The target is ribonuclease VapC41 from Planctomycetia.

Target sequence: MHLPYVNLWLALIFDTHFHHSSAKEWFDNVAAGTCNFCRMTQQGFFRLVTNPSVLNDETLTLREAWDTWDRMLSDPRIGFVGEPENIESQWRNFTERDSFSNKVWSDAYLAALAKAADMELVTFDRSFAQYEGLNCNILS

Starting binder sequence: DNFTLTEEDKAALKAMDIDGQAAWLKRNLTEDELREFIGIVQFHYGGNPDPDITVEDALKSINADELIEVLEALEERLREREERRQ

Co-folded model of the target and the binder:
């Protein structure tokens, strides 16, 4: 079971993405029902594809973002996972430290979801290496 | 007035830590260019949904070679935008 971060979903959808070929190669080998969004990655996807600073001329309208979502979920490889009951203990484990960060909460939440659900987190984001004990595949 | 990235800039950025890189970006990019830089990092490497991603946070997602690649993409985006105005 795989939990892709938003950047991998973007790489699959946009052929102009630096990592499109790498993401497509990875996804071609994924079994039906094993590649999951969660609410956090769905929201992250929507926010990024509708942001002109991110997508420039390729920015989607709100309607276009929902149309893209519907097309993605029609793929039998793509599913949706809910929040595990024990997520708070994993989230605490990844964030209970003496540092200042308002950014870490959402990334660590995704790491905690993957850990608690025994899923492989798949990403291009090197910052996920910081989460000890996380089953994480950082593609390149 | 478009941002340009020289070979001297690339060498300097590769020699810096994240704090140095962040300071360089803040000195050399406008506010709008910084926002676009962060957007390019988020698209290719980050994807964090938080609205207040700092340049320091974005830099944690990439290494120095990837930083150069992102800056080259920003330079190209700005150049293409200027060419369309002509």

All structures and binding changes described here come from computation, and none has been observed experimentally.

Does the H44D mutant represent a predicted improvement in binding to the target? No, a regression. In the binder's third helix, H44 rests against target H17 and F18 and hydrogen-bonds to the F18 backbone. Aspartate keeps these contacts, so they do not explain the loss, though a small, charged group may suit these rings less well than histidine does.

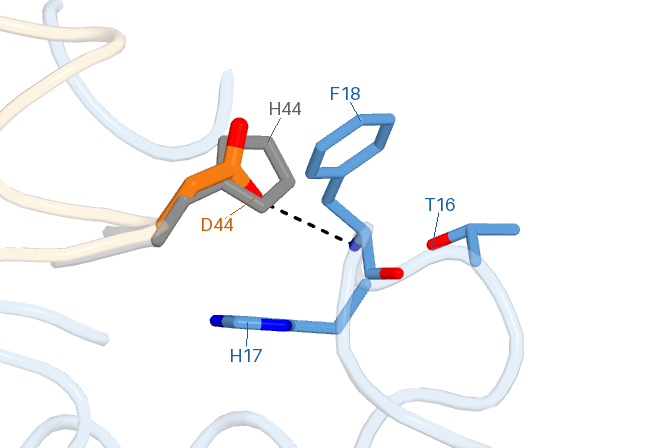
H44D beside target T16, H17 and F18, with the old side chain in gray, the new one in orange and target residues in blue. In every panel, a dashed line is a polar contact in that particular model; the text follows the consensus of the predictions, so the two can differ.

What is the expected binding outcome of K60R? Probably unchanged binding, and lysine stays. Either side chain, projecting from the binder's fourth helix, only grazes target R126 and S127. Exchanging one long, positive residue for another at the rim seems to matter little.

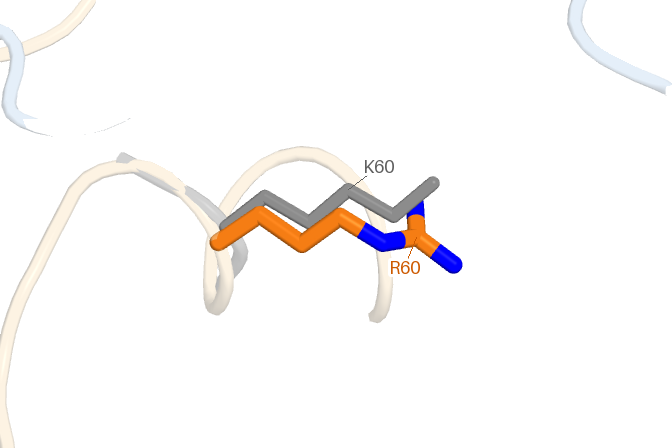
K60R, with no target residue near enough to be drawn.

Is the E36P+K60W mutant predicted to be the better binder? No, it is predicted to be comparable, and neither substitution is kept. Proline in the binder's third helix brushes target S53, as glutamate does. Tryptophan comes near target D125 as well as R126 and S127, but settles against none of them. Both positions appear peripheral.

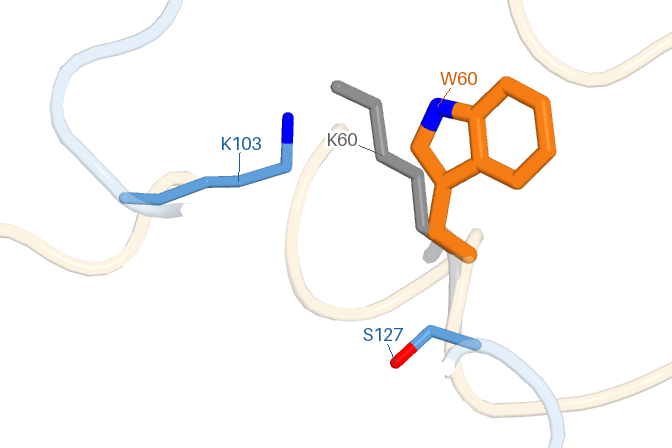
K60W with target K103 and S127.

Does H44V+S61N improve predicted binding? No, it is a regression. Valine still lies against target H17 and F18 and gains a backbone hydrogen bond to target N7, but loses the bond to F18. In the binder's fourth helix, S61 hydrogen-bonds to target D125 and pairs backbone to backbone with R126, whereas asparagine makes neither bond. Binder Y45 also loses its backbone bond to target D125. Either substitution could be responsible.

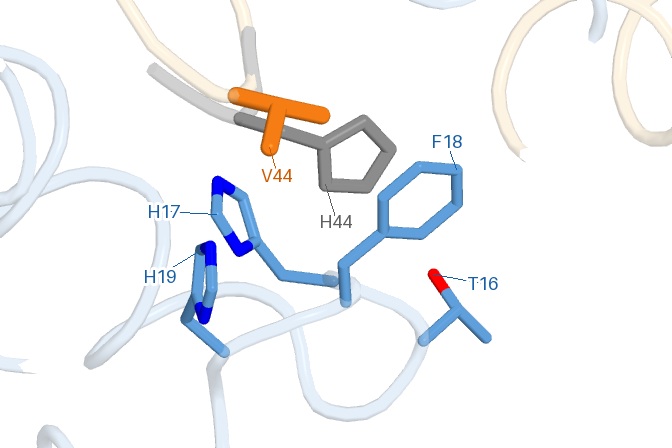
H44V with target T16, H17, F18 and H19.

What is the expected binding outcome of A73D? Probably improved binding, making this the best design so far. Alanine in the binder's fifth helix hardly reaches target F18, while the longer aspartate packs against it. Elsewhere, binder D52 and D57 gain hydrogen bonds to target N102 and S101, and binder N48 and P49 give up some of theirs. The benefit may come from fuller contact with F18, from this wider shift, or from both.

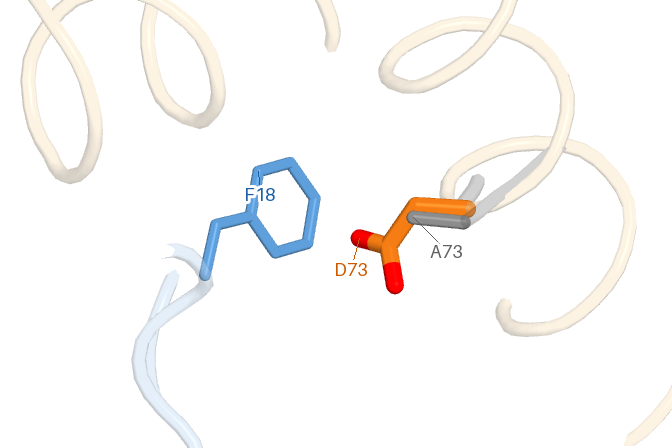
A73D next to target F18.

Is N63Y predicted to bind better than the A73D design? No, it is predicted to be far worse. Asparagine, in the loop before the binder's fifth helix, lies against target R126, and so does tyrosine. That contact does not account for the drop. The new bonds to target N102 and S101 disappear, however, so the bulky ring may alter how the binder sits.

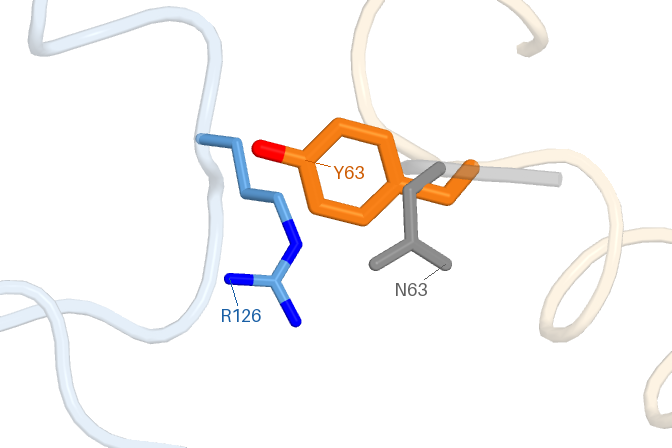
N63Y next to target R126.

Does I53P represent a predicted improvement? No, a large regression. I53, in the loop between the binder's third and fourth helices, packs against target K103, whose long hydrocarbon stem suits a nonpolar partner. Proline scarcely reaches it, and the bonds from binder D52 and D57 to target N102 and S101 are lost. Proline's short, rigid ring may both remove packing and reshape the loop.

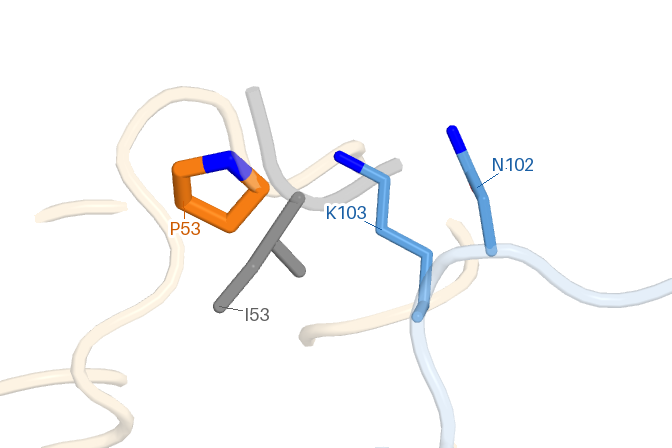
I53P with target N102 and K103.

What is the expected binding outcome of P49E+I53W? Probably diminished binding, so neither substitution is kept. In the same binder loop, P49 sits against target G44, R47 and L48. Glutamate leaves G44 and adds a hydrogen bond to target N51, but forms no salt bridge with R47. Tryptophan preserves the packing on target K103, while binder Y45 loses its backbone bond to target D125. The effects of the two substitutions cannot be separated.

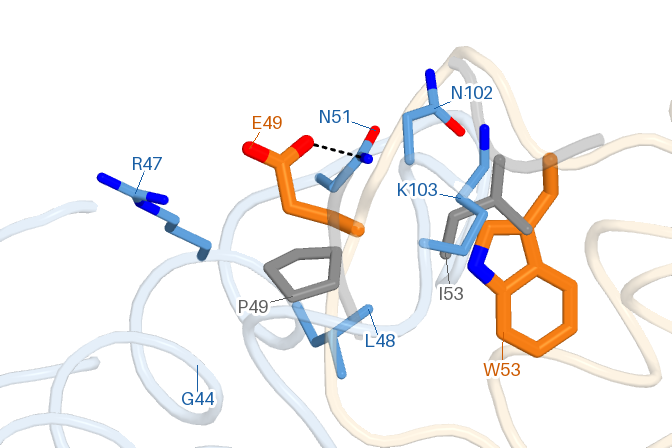
P49E+I53W with target G44, R47, L48, N51, N102 and K103.

Is H44S predicted to be the better binder? No, it is predicted to be far worse. Serine still touches target F18, but gives up histidine's packing on target H17 and its hydrogen bond to the F18 backbone. Since aspartate keeps those contacts and also falls short, the size and shape of the histidine ring probably matter along with its bonding.

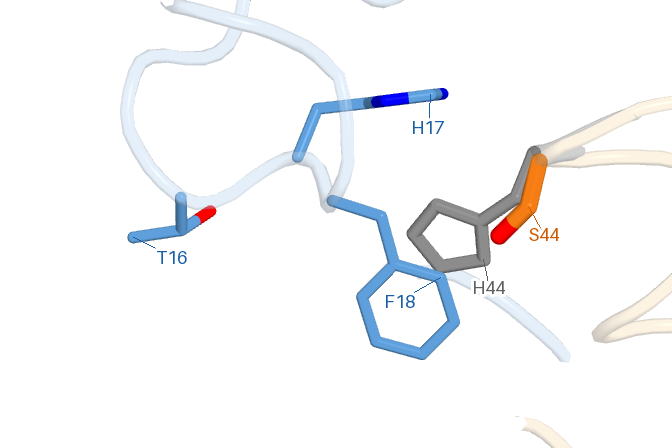
H44S with target T16, H17 and F18.

Does F43Y improve predicted binding? No, it is neither better nor worse, and phenylalanine stays. From the binder's third helix, F43 nestles into a largely hydrophobic patch of target L10, F14, H17, V54 and L55. Tyrosine keeps all of this except F14 and retains the backbone hydrogen bond to H17. The patch seems to accept either ring, with no advantage from the hydroxyl.

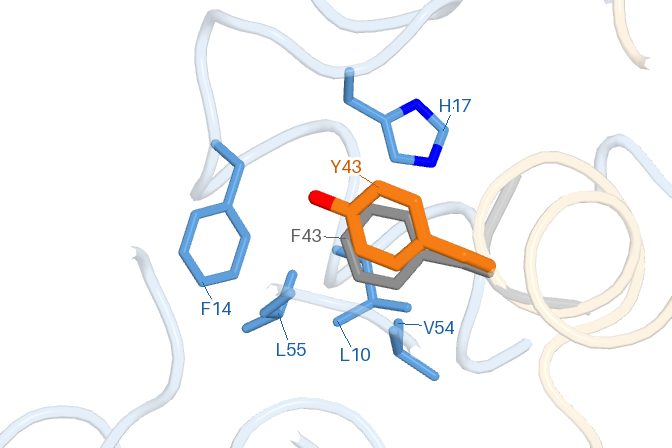
F43Y among target L10, F14, H17, V54 and L55.

What is the expected binding outcome of Y45M? Probably greatly diminished binding. Y45, in the binder's third helix, lies against target F18 and H19, while its backbone bonds to target N7 and D125. Methionine keeps N7 and F18 but loses H19 and D125. A flexible chain probably cannot replace the broad ring that helps seat the binder between these target loops.

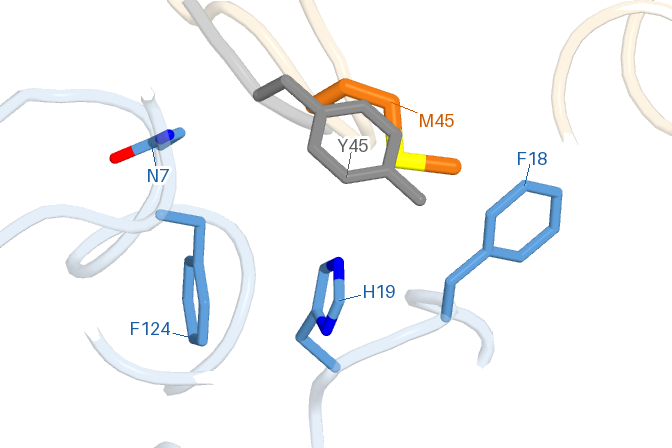
Y45M with target N7, F18, H19 and F124.

Is S61I predicted to be the better binder? No, it is predicted to be far worse. Isoleucine presses against target D125 but has no hydroxyl to bond with it, and the backbone pairing with target R126 goes too. A branched, nonpolar group is likely a poor neighbor for this carboxylate.

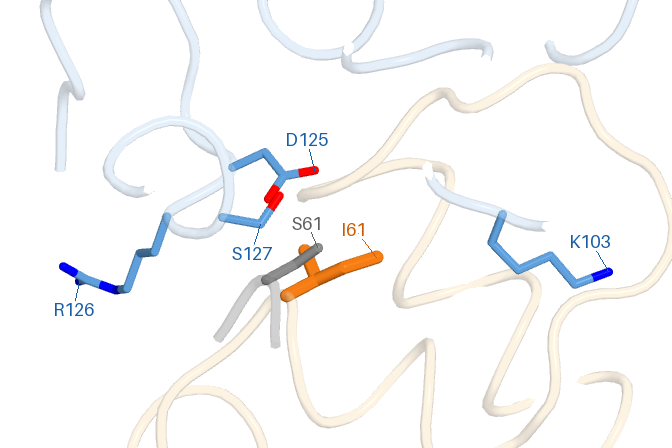
S61I with target K103, D125, R126 and S127.

Does S61D represent a predicted improvement? No, a large regression. Aspartate loses the same bonds and puts a negative charge near target D125, where repulsion is likely. Binder Y45 also loses its backbone bond to that residue. With asparagine and isoleucine likewise missing serine's bonds, the site appears to need a very small hydrogen-bond donor.

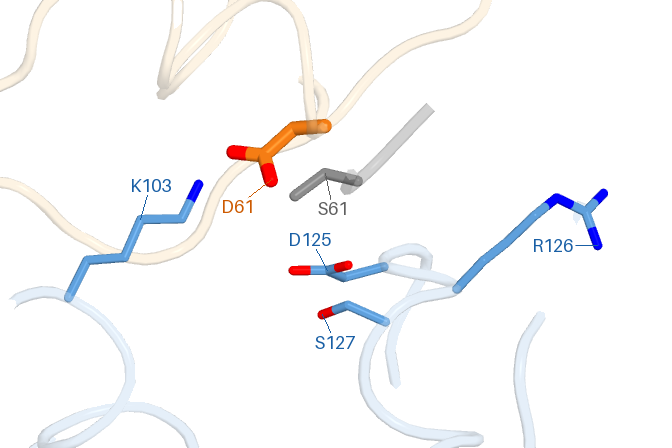
S61D with target K103, D125, R126 and S127.

What is the expected binding outcome of E69F? Probably greatly diminished binding. Glutamate in the binder's fifth helix packs on target F18, and phenylalanine does too, so this contact leaves the result unexplained. Farther away, binder N48 loses its hydrogen bond to target S106, and binder D57 parts from target S101. Pairing two aromatic rings is no guarantee of a better fit.

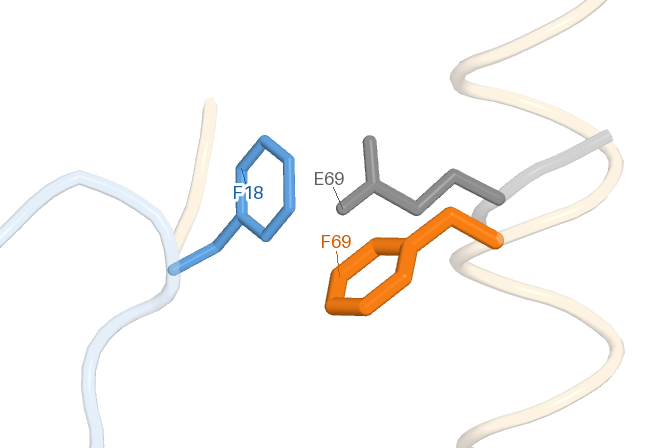
E69F next to target F18.

Is G39A predicted to be the better binder? Yes, predicted better, and it joins A73D in the best design so far. Glycine in the binder's third helix only skims target V54, and alanine lightly touches both S53 and V54. So small a contact change explains little. Alanine favors helices more than glycine does, so it may steady the segment carrying binder F43, H44 and Y45.

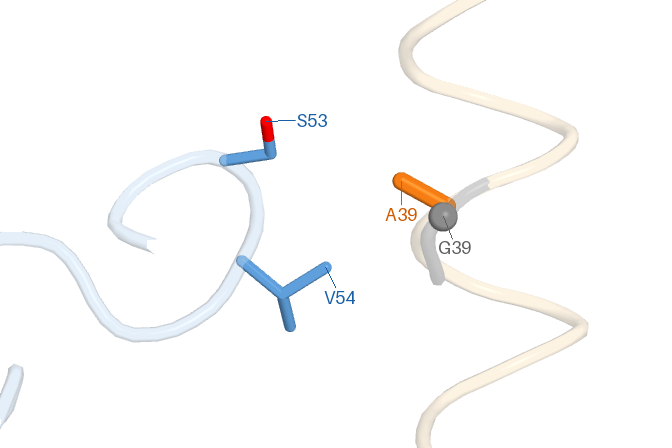
G39A with target S53 and V54.

Does E69R improve predicted binding? Yes, and it is carried forward with G39A and A73D. Arginine packs on target F18 just as glutamate does, so the contacts offer no clear reason. Its long, flexible chain and positive tip may suit the ring better than either glutamate or rigid phenylalanine. It could also pair with binder D73, one helical turn away.

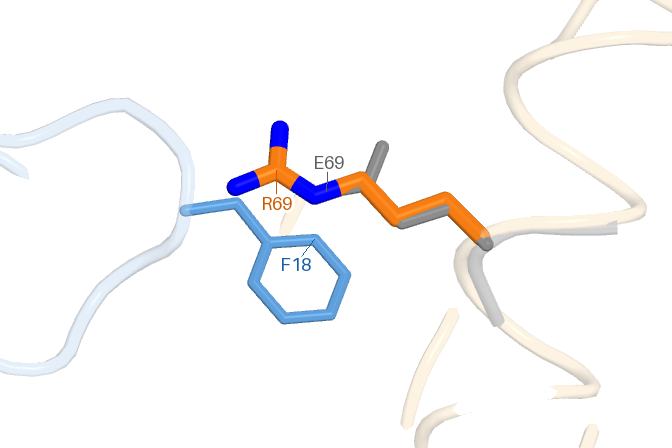
E69R next to target F18.

What is the expected binding outcome of P49D+I62M? Probably improved binding, and both substitutions are kept. Aspartate gives up proline's packing on target G44 and L48, but forms a salt bridge with target R47 and a hydrogen bond to N51. Methionine, in the loop after the binder's fourth helix, only brushes target R126, as isoleucine does. Binder A39 now packs on target V54, and binder Y45 trades its contacts with target F18 and D125 for a hydrogen bond to H19 and packing on F124. The salt bridge, which glutamate at position 49 does not make, is a plausible contributor, but neither substitution is tested alone.

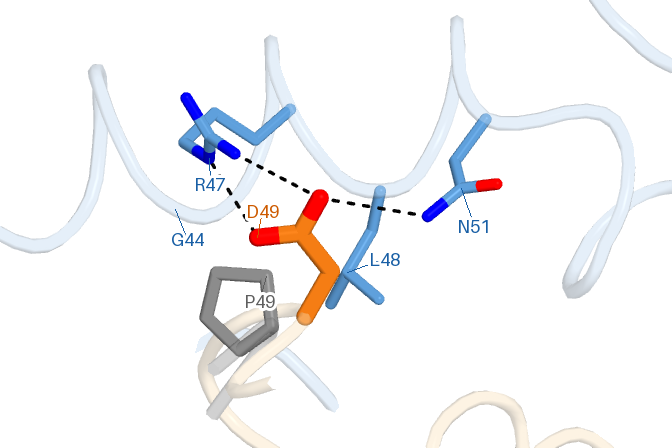
P49D with target G44, R47, L48 and N51.

The best design overall is G39A+P49D+I62M+E69R+A73D. It is predicted to bind far better than the starting design, and its interface is modelled with confidence.

Final binder sequence: DNFTLTEEDKAALKAMDIDGQAAWLKRNLTEDELREFIAIVQFHYGGNDDPDITVEDALKSMNADELIRVLEDLEERLREREERRQ

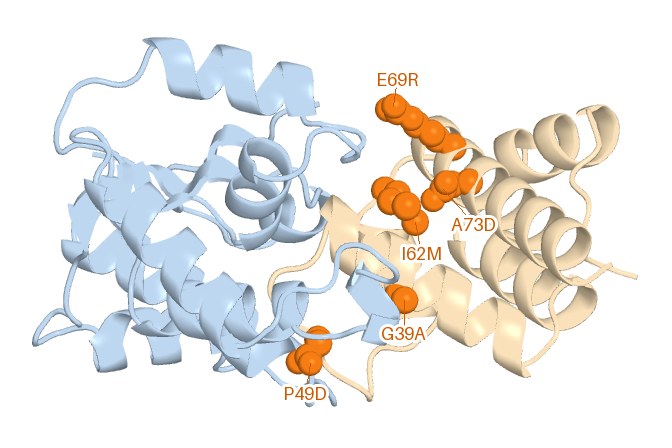
The whole final complex, with the target in pale blue, the binder in pale orange and side chains that differ from the start as orange spheres.

What does this target want from a binder? The predictions favor a run of ring-bearing residues in the third helix: phenylalanine or tyrosine at 43 for the hydrophobic patch, histidine at 44 against target H17 and F18, and tyrosine at 45 against target H19 and F124. Alanine at 39 adds contact with target V54. Binder R69 and D73 also pack on target F18, and in the final model R69 hydrogen-bonds to its backbone.

Around these, the predictions favor a small serine at 61 for target D125 and R126, with binder N63 against R126 and binder E66 forming a salt bridge to it. Aspartate at 49, alongside methionine at 62, complements target R47 and N51. Isoleucine at 53 is preferred to proline, while binder positions 36 and 60 appear tolerant. The changes to avoid are removing the ring at 44 or 45, putting bulk or negative charge at 61, and adding an aromatic side chain at 63 or 69.